The target is the IrrE N-terminal-like domain-containing protein, and the binder is an 80-residue minibinder.

Target sequence: MQKLMEHAALLGCRVYFLPLHEGMYGYLATGQDVVINSRLPEGFQREVLAHELGHVHYGHDLRTRHDSPRDETRADMYAARLLIEPIEYAIAESLHDGCHPSIAGELRVSRKMLKIWLQWMKGKAA

Starting binder, the first baseline: MDIEKFLDEVSPEDAIEVLKEEYEESGNIHSIFLAGVDYLKDNKPELSQKESDVYFLATIKKVLAEYGNDNYHIYWKDEN

The predicted pose of the binder on its target:
Amino acid sequence: MQKLMEHAALLGCRVYFLPLHEGMYGYLATGQDVVINSRLPEGFQREVLAHELGHVHYGHDLRTRHDSPRDETRADMYAARLLIEPIEYAIAESLHDGCHPSIAGELRVSRKMLKIWLQWMKGKAA
Amino acid sequence: MDIEKFLDEVSPEDAIEVLKEEYEESGNIHSIFLAGVDYLKDNKPELSQKESDVYFLATIKKVLAEYGNDNYHIYWKDEN
Repeated sequence: MQKLMEHAALLGCRVYFLPLHEGMYGYLATGQDVVINSRLPEGFQREVLAHELGHVHYGHDLRTRHDSPRDETRADMYAARLLIEPIEYAIAESLHDGCHPSIAGELRVSRKMLKIWLQWMKGKAA
Repeated sequence: MDIEKFLDEVSPEDAIEVLKEEYEESGNIHSIFLAGVDYLKDNKPELSQKESDVYFLATIKKVLAEYGNDNYHIYWKDEN
């Protein structure tokens, strides 16, 4: 969490943790205020924050309330890069013999985020 | 669910006014999200979770729009 909070500050964001409506993971307002649902598990709170920081980083148009799969994909990719350090991945991969569920557990991220990060690494190496 | 029919039947107008008053008193736009949770709990406990989600969103979005605040992203759980 501390690393993500420092990154939020560099982007000019203020981060709040509030007990939001059950169906709401979080929200990003005015491009600078990020609110995370404090009712979520801590690991998922980190993933939600990283996702919203992706929207801030890319300057996505928040006025569109319609589905924007491209913007969501880019935000998820950015989040994965914030959550997973390449050196820590390499260590976890060696320790767990390439077993993705075990690697995700070691890195304390969701399997979804690990999959996204691996896709980004594969595209970068190409 | 027919969202337009539902909102016509339950009309969020009273909730909108309550949340507008909360925002004007607090000066903090984030307070309306908490006030919205409390309003539903206190005044609409009969709504299903899906109905509660729709009601909450319609109310919040209307309040934000009335104060000219349309620059926001709400991250909902992916439920199918």

Every structure and every verdict on binding below comes from computation; nothing here has been measured in a lab.

## Round 1: Y72H

Tyr72 sits on the binder's only strand, near its C-terminal end. In the baseline it makes only light contact with the target's Leu28, Ala29 and Leu62. The mutation swaps its large phenol ring for the smaller, more polar ring of histidine.

The predicted effect is negative, so the baseline keeps Tyr72. The model does not place His72 reliably enough to read its contacts. A likely reason is that a more polar ring suits this mostly greasy patch of the target less well.

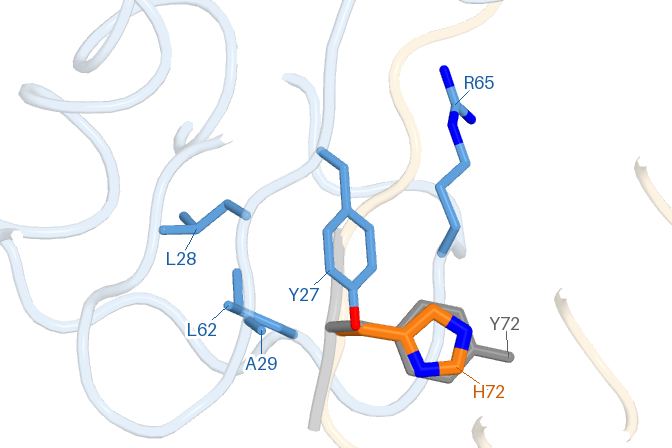
Y72H, with the old side chain in gray, the new one in orange and the target's Tyr27, Leu28, Ala29, Leu62 and Arg65 in blue. In every panel, a dashed line is a polar contact in that particular model; a bond that most other predictions lack is treated as absent in the text.

## Round 2: K77Q

Lys77 lies in the loop just after the binder's strand. Its backbone hydrogen-bonds with the backbone of the target's Gly23, and the residue also rests against Gly23 and Tyr25. The mutation removes the positive charge but keeps a polar side chain.

The predicted effect is positive, and Gln77 joins the baseline. The backbone hydrogen bond to Gly23 survives, as does the contact with Tyr25. Elsewhere, the binder's Ile29 now touches the target's Ala29, while His30 loses Val35 and His73 loses a hydrogen bond to Glu52. These mixed changes don't explain the gain.

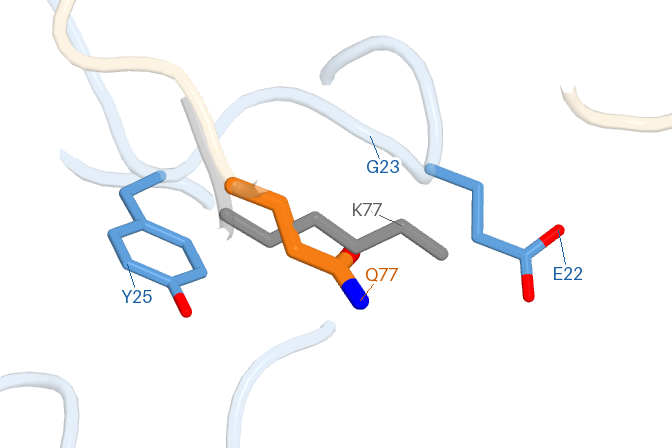
K77Q beside the target's Glu22, Gly23 and Tyr25.

## Round 3: Q49K, F56Y and D70V

Three mutations arrive together. Gln49, on the binder's fourth helix, touches the target's Glu22. Phe56, further along that helix, packs against His21 and Met24. Asp70, in the loop before the strand, lies against Arg63.

The predicted effect is positive, and all three mutations are carried forward. Lys49 still touches Glu22, now with a charge opposite to it, which may help. Tyr56 keeps both of Phe56's partners. Val70 leaves Arg63 and only grazes Thr30, while the neighboring Asn71 gains contact with Leu62 and His73 gains contact with His55. The three are never tested apart, so none can be credited alone.

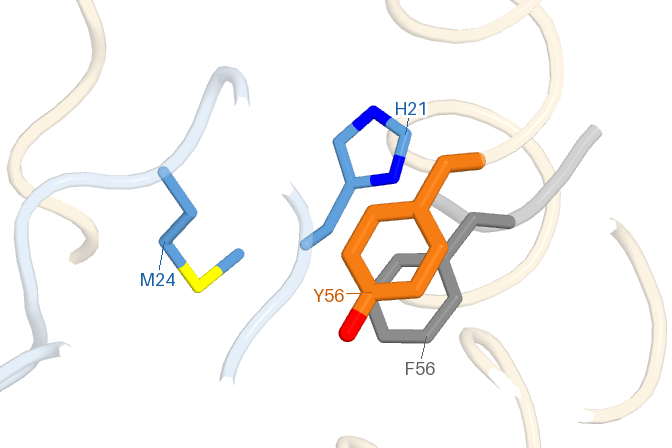
F56Y beside the target's His21 and Met24.

## Round 4: Y72N

This round returns to strand position 72, where Tyr72 still brushes the target's Leu28, Ala29 and Leu62. The mutation replaces the ring with a short, polar amide.

The predicted effect is strongly negative, and Tyr72 stays in the baseline. Asn72 does settle against Ala29, so the position isn't empty. The likely problem is the small, polar character of asparagine, which offers little to the neighboring leucines.

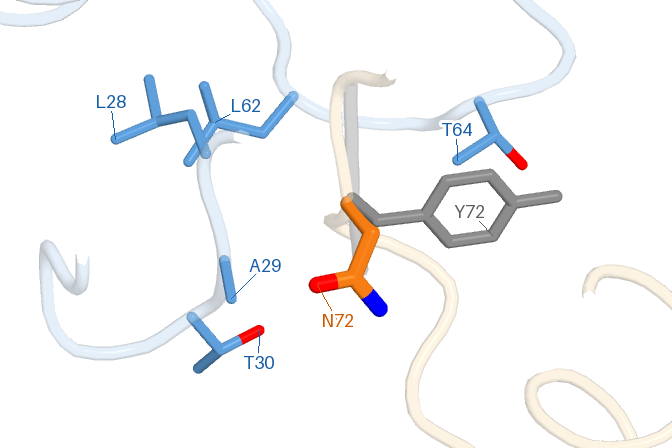
Y72N among the target's Leu28, Ala29, Thr30, Leu62 and Thr64.

## Round 5: I29K, H30I and D53N

Two of these mutations are neighbors on the binder's third helix. Ile29 lightly touches the target's Ala29, while His30 hydrogen-bonds to Tyr27 and Asp33 and packs against Tyr27, Asp33 and Val35. The third is on helix 4, where Asp53 hydrogen-bonds to His21.

The predicted effect is strongly negative, and the baseline is unchanged. None of the three new side chains is placed with enough confidence to describe its contacts. One probable contributor is Ile30, whose side chain cannot form the hydrogen bonds that His30 made, but the round doesn't separate the three.

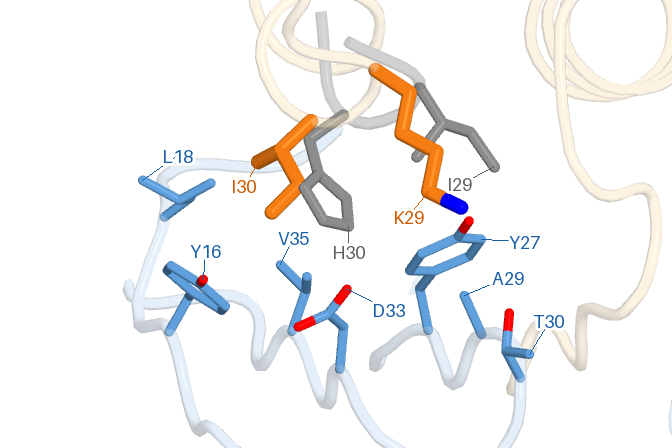
H30I and I29K near the target's Tyr16, Leu18, Tyr27, Ala29, Thr30, Asp33 and Val35.

## Round 6: K44R

Lys44 is in a binder loop and has no lasting contact with the target. The mutation exchanges one positively charged side chain for another.

The predicted effect is neutral, and the baseline keeps Lys44. Arg44 finds no steady partner on the target either. With the charge preserved and no contact at stake, a flat result is unsurprising.

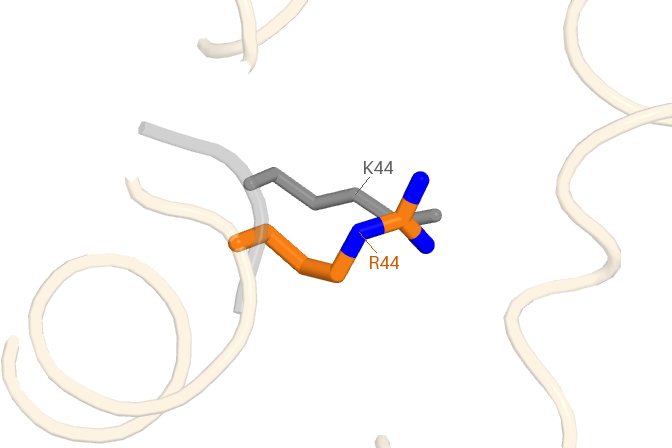
K44R, with no target residue close enough to be drawn.

## Round 7: V37E, I74V and Y75H

Val37, on helix 3, packs against the target's Leu20 and His21. Ile74, on the strand, packs against Met24. Next to it, Tyr75 pairs through its backbone with Tyr25 and Gly26, while the residue also packs against Tyr25, Val48, His51 and Glu52. All three are changed at once.

The predicted effect is negative, and none of the mutations is kept. Glu37 gains a hydrogen bond to His21 and a salt bridge with Arg39, and Val74 stays on Met24. His75 keeps the backbone pairing and hydrogen-bonds to His51 and Glu52, but it loses its packing on Tyr25 and Val48. That lost packing, from a smaller ring, may outweigh the new polar contacts, though the mixture prevents a firm assignment.

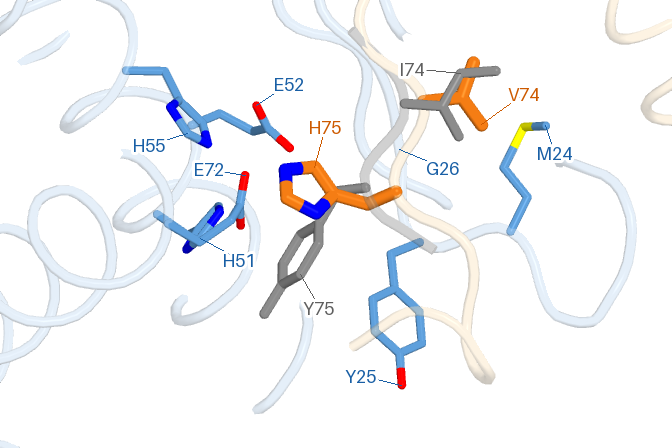
Y75H and I74V near the target's Met24, Tyr25, Gly26, His51, Glu52, His55 and Glu72.

## Round 8: D8K, Y67L and N69M

Asp8, on the binder's first helix, and Tyr67, on its fourth, have no steady contact with the target. Asn69, in the loop before the strand, only skims Thr30. The round replaces them with lysine, leucine and methionine.

The predicted effect is positive, and all three enter the baseline. None of the new residues holds a steady contact with the target. The changes appear nearby: Val70 now touches Arg63, and His73 gains Leu28 and a hydrogen bond to Glu52, while Asn71 loses its backbone hydrogen bond to Thr30 and its contact with Leu62. The contacts don't show which mutation matters, or why.

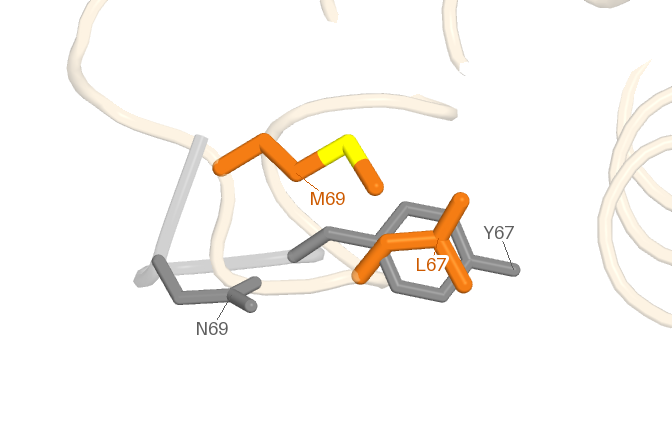
N69M and Y67L, with no target residue close enough to be drawn.

## Round 9: H73V

His73 is on the binder's strand. Its backbone pairs with that of the target's Leu28, it packs against Leu28 and His55, and it hydrogen-bonds to Glu52 and Glu72. The mutation leaves a small greasy side chain in its place.

The predicted effect is strongly negative, and His73 remains. Val73 keeps the backbone pairing with Leu28 but now rests against Leu62 and Arg65. The likely cost is the loss of hydrogen bonds to the two acidic residues, which valine's side chain cannot replace.

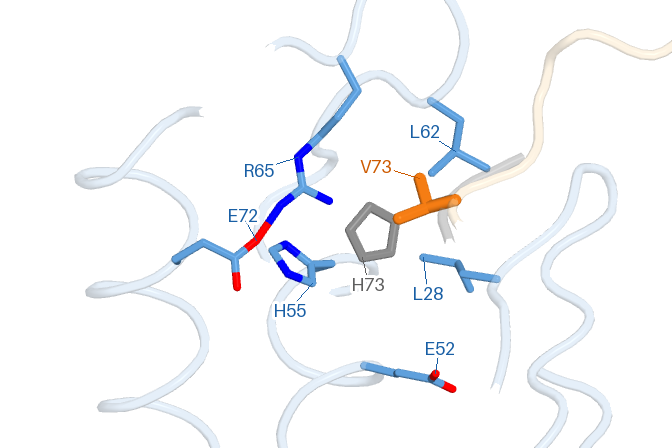
H73V near the target's Leu28, Glu52, His55, Leu62, Arg65 and Glu72.

## Round 10: L34I, I74N and W76N

Leu34, on helix 3, packs against the target's Leu18 and Pro19. On the strand, Ile74 packs against Met24, and Trp76 covers His21, Gly23 and Met24. One mutation is a change of shape between greasy side chains; the other two put asparagine where large greasy ones were.

The predicted effect is strongly negative, and the baseline stands. No new side chain has a trustworthy position. Two small polar residues facing the region around Met24 are a plausible cause, but the share of each mutation is unknown.

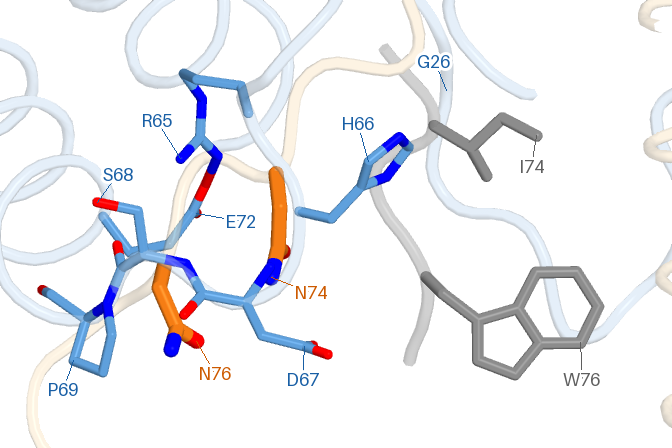
W76N and I74N, with the variant laid onto the earlier design's pose, near the target's Gly26, Arg65, His66, Asp67, Ser68, Pro69 and Glu72.

## Round 11: F33Y, D53E and D78N

Phe33, on helix 3, packs against the target's Met24 and Tyr27. Asp53, on helix 4, hydrogen-bonds to His21. Asp78, in the C-terminal loop, just reaches Tyr25. The changes are small: an added hydroxyl, a longer acid and a lost charge.

The predicted effect is strongly negative, and all three mutations are dropped. Tyr33 keeps both partners, and Asn78 still grazes Tyr25. Glu53, however, lacks the hydrogen bond and only skims His21 and Gly23. Ile29 and Lys49 also lose their contacts with Ala29 and Glu22. The longer acid may fit His21 poorly, but the round can't prove it.

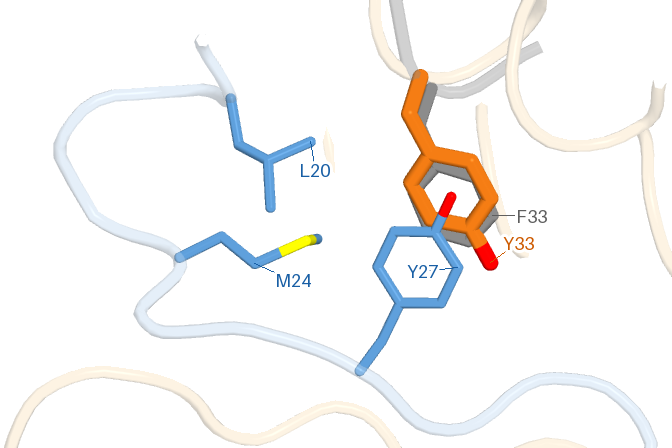
F33Y near the target's Leu20, Met24 and Tyr27.

## Round 12: H30Q

His30, on helix 3, is now changed by itself. It hydrogen-bonds to the target's Tyr27 and Asp33 and packs against both, as well as Val35. Glutamine is also polar, but has no ring.

The predicted effect is negative, and His30 stays. Gln30 turns to Leu18 and loses all the old partners. Ile29, Asn71 and His73 each lose a contact too, although the backbone of Val70 gains a hydrogen bond with that of Thr64. Polarity alone therefore seems insufficient at this position.

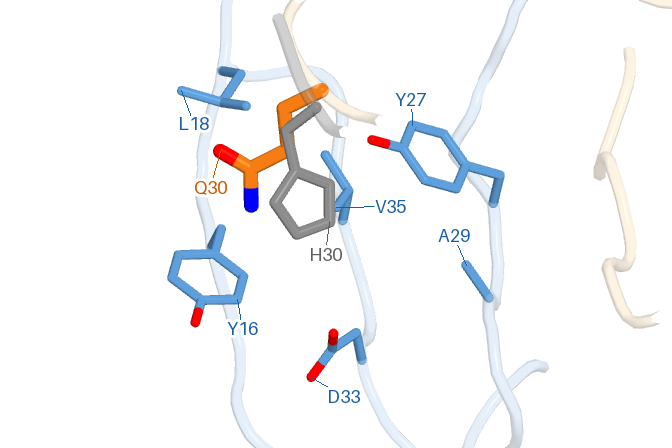
H30Q near the target's Tyr16, Leu18, Tyr27, Ala29, Asp33 and Val35.

## Round 13: H30P

The same histidine, with the same contacts to Tyr27, Asp33 and Val35, is replaced by proline.

The predicted effect is strongly negative, and the baseline again keeps His30. Pro30 only grazes Leu18, Tyr27 and Val35, with no hydrogen bond. Ile29 also loses Ala29, and His73 loses its packing on Leu28. Proline's side chain cannot hydrogen-bond, and proline commonly disturbs helices, so either effect may contribute.

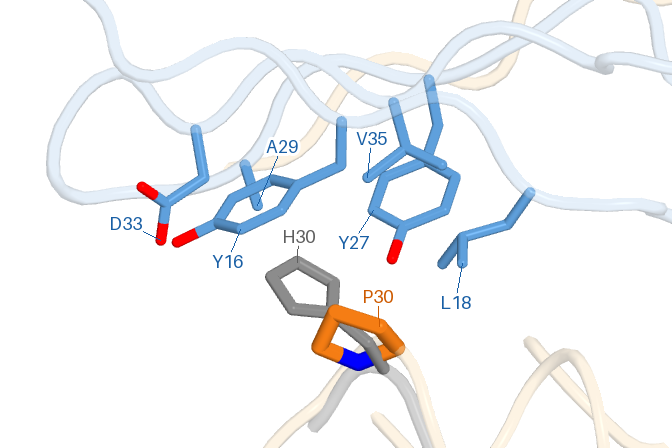
H30P near the target's Tyr16, Leu18, Tyr27, Ala29, Asp33 and Val35.

## Round 14: K49Y, D53E and Y75Q

On helix 4, Lys49 touches the target's Glu22 and Asp53 hydrogen-bonds to His21. On the strand, Tyr75 pairs with the backbone of Tyr25 and Gly26 and packs against Tyr25, Val48, His51 and Glu52.

The predicted effect is strongly negative, and none of the three mutations is adopted. The new side chains have no dependable positions, so no replacement contacts can be named. Gln75 lacks the aromatic ring that filled this part of the interface, a likely but unisolated part of the loss.

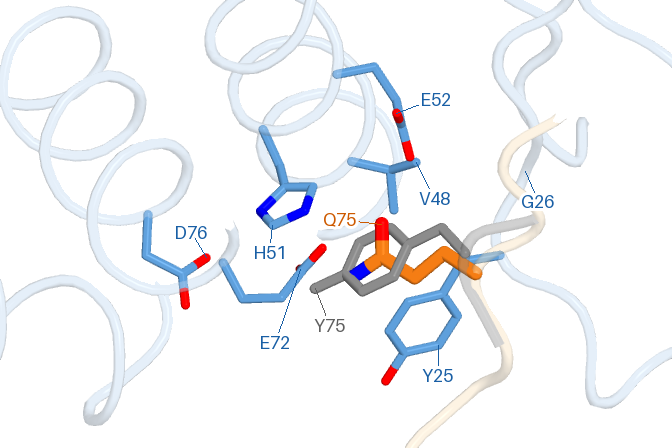
Y75Q near the target's Tyr25, Gly26, Val48, His51, Glu52, Glu72 and Asp76.

## Round 15: H73Y, I74V and Y75Q

Three consecutive strand residues change together. His73 pairs with Leu28, packs on His55 and hydrogen-bonds to Glu52 and Glu72. Ile74 packs against Met24. Tyr75 pairs with Tyr25 and Gly26 and lies against the target's helix at Val48, His51 and Glu52.

The predicted effect is strongly negative, and the baseline strand is retained. None of the three new side chains is modelled confidently. Replacing His73 and Tyr75 together puts two rich sets of contacts at risk, but their separate costs can't be read here.

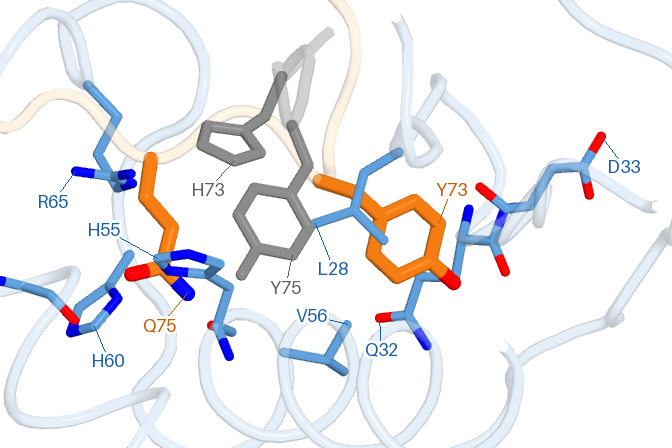
H73Y and Y75Q, with the variant laid onto the earlier design's pose, near the target's Leu28, Gln32, Asp33, His55, Val56, His60, Arg65 and Asp71.

## Round 16: Q77I

Gln77, carried since round 2, pairs through its backbone with the target's Gly23 and touches Gly23 and Tyr25. The mutation replaces its polar side chain with a greasy one.

The predicted effect is negative, and Gln77 stays. Ile77 keeps the backbone hydrogen bond and both contacts, so the direct interface barely changes. Ile29 loses Ala29, and His73 loses its packing on Leu28. Perhaps a polar side chain suits this loop better, but the contacts alone don't settle it.

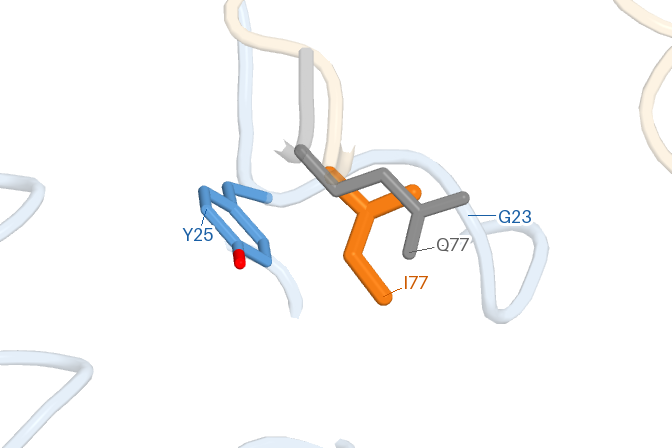
Q77I beside the target's Gly23 and Tyr25.

## Round 17: Y72I

Position 72 on the strand comes up again. Tyr72 still has only faint contact with the target's Leu28, Ala29 and Leu62. Isoleucine is smaller, but wholly greasy.

The predicted effect is positive, and Ile72 joins the baseline. It packs against Tyr27 and Ala29, and its backbone hydrogen-bonds with that of Leu62. The backbones of Val70 and His73 also gain hydrogen bonds, with Thr64 and Leu62. In exchange, Ile29 loses Ala29, and Val70 and Asn71 lose Arg63. A greasy side chain probably matches this patch better than the polar options.

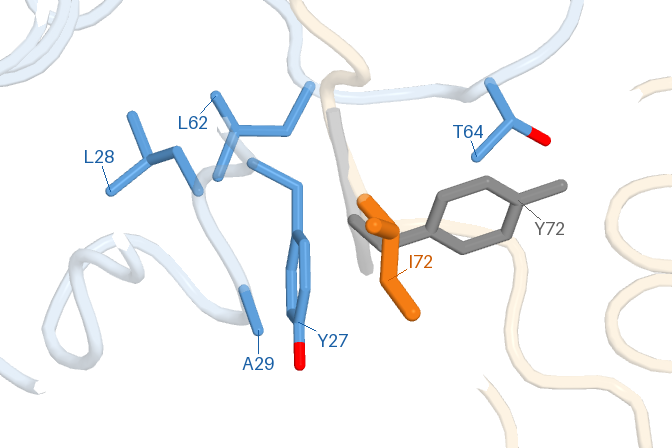
Y72I near the target's Tyr27, Leu28, Ala29, Leu62 and Thr64.

## Round 18: L40V

Leu40, near the end of helix 3, only just reaches the target's His21. Valine is a slightly shorter greasy side chain.

The predicted effect is neutral, and Leu40 stays in the baseline. Val40 has no steady contact with the target. Tyr56 also loses Met24, and the backbone of Val70 loses its hydrogen bond with Thr64. Since Leu40 contributed so little contact, trimming it probably matters little.

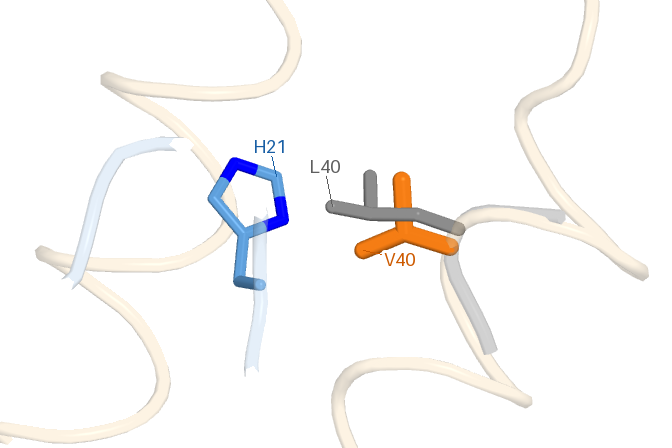
L40V beside the target's His21.

## Round 19: L34I, L64S and I74M

Leu34, on helix 3, packs against the target's Pro19. Leu64, on helix 4, barely reaches Thr64. Ile74, on the strand, packs against Met24. Two mutations keep a greasy side chain, while L64S introduces a small polar one.

The predicted effect is strongly negative, and the baseline does not change. Ile34 still packs against Pro19, and Met74 against Met24, while Ser64 has no steady contact. His73 loses a hydrogen bond to His55. These modest differences don't account for so large a drop, and the three mutations can't be separated.

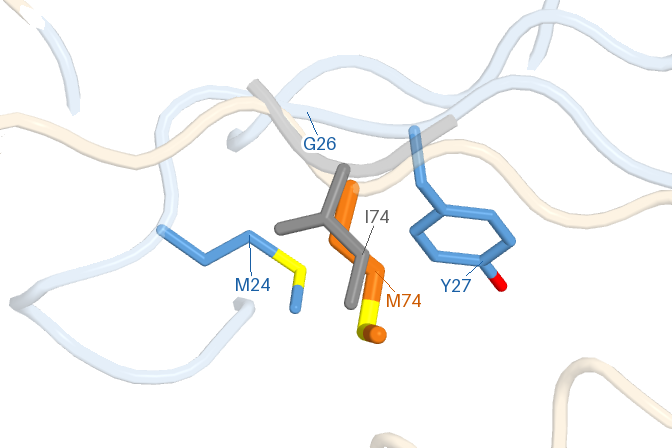
I74M near the target's Met24, Gly26 and Tyr27.

## The resulting design

The best design overall is the baseline set in round 17. It carries D8K, Q49K, F56Y, Y67L, N69M, D70V, Y72I and K77Q, and is predicted to be far better than the start.

Final binder sequence: MDIEKFLKEVSPEDAIEVLKEEYEESGNIHSIFLAGVDYLKDNKPELSKKESDVYYLATIKKVLAELGMVNIHIYWQDEN

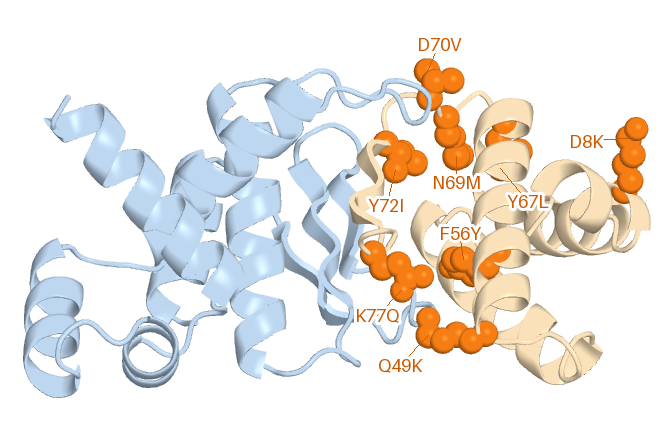
The whole final complex, with the target in pale blue, the binder in pale orange and the side chains that differ from the start as orange spheres.

## What this target wants from a binder

The predictions favor a binder strand that pairs with the target's Tyr25 to Leu28 segment, backed by two helices around the loop from Pro19 to Met24. That pairing alone is not enough: H73V and Q77I both keep their backbone hydrogen bonds and still do worse.

Two histidines stand out. His30 reaches Tyr27 and Asp33, and isoleucine, glutamine and proline all fare worse there, though isoleucine was tried only in a group. His73 reaches Glu52, His55 and Glu72. Valine alone is strongly unfavorable there, and tyrosine fails within a group. Both positions appear to want a side chain that can hydrogen-bond to acidic residues, and histidine is the best found.

Position 72 favors a greasy side chain: isoleucine beats tyrosine, while histidine and asparagine fall behind it. Position 77, at the strand's edge, favors uncharged and polar glutamine over both lysine and isoleucine.

Other lessons are less certain because the mutations came in groups. Tyr75 seems to want its large aromatic ring, since every group replacing it with histidine or glutamine does worse. Asp53 is best left alone; groups containing asparagine or glutamate there all lose. Leu34, Ile74 and Trp76 form a greasy surface around Pro19 and Met24, and no group that alters them improves the prediction, even when the replacement is also greasy. Tyr56 and Lys49 belong to a successful group, but neither has been proven alone.

The predictions therefore favor keeping the histidines, the aromatic residue at 75 and the greasy surface, and avoiding small polar residues at 72. Positions with little or no target contact, such as 40 and 44, tolerate conservative changes but offer little visible gain.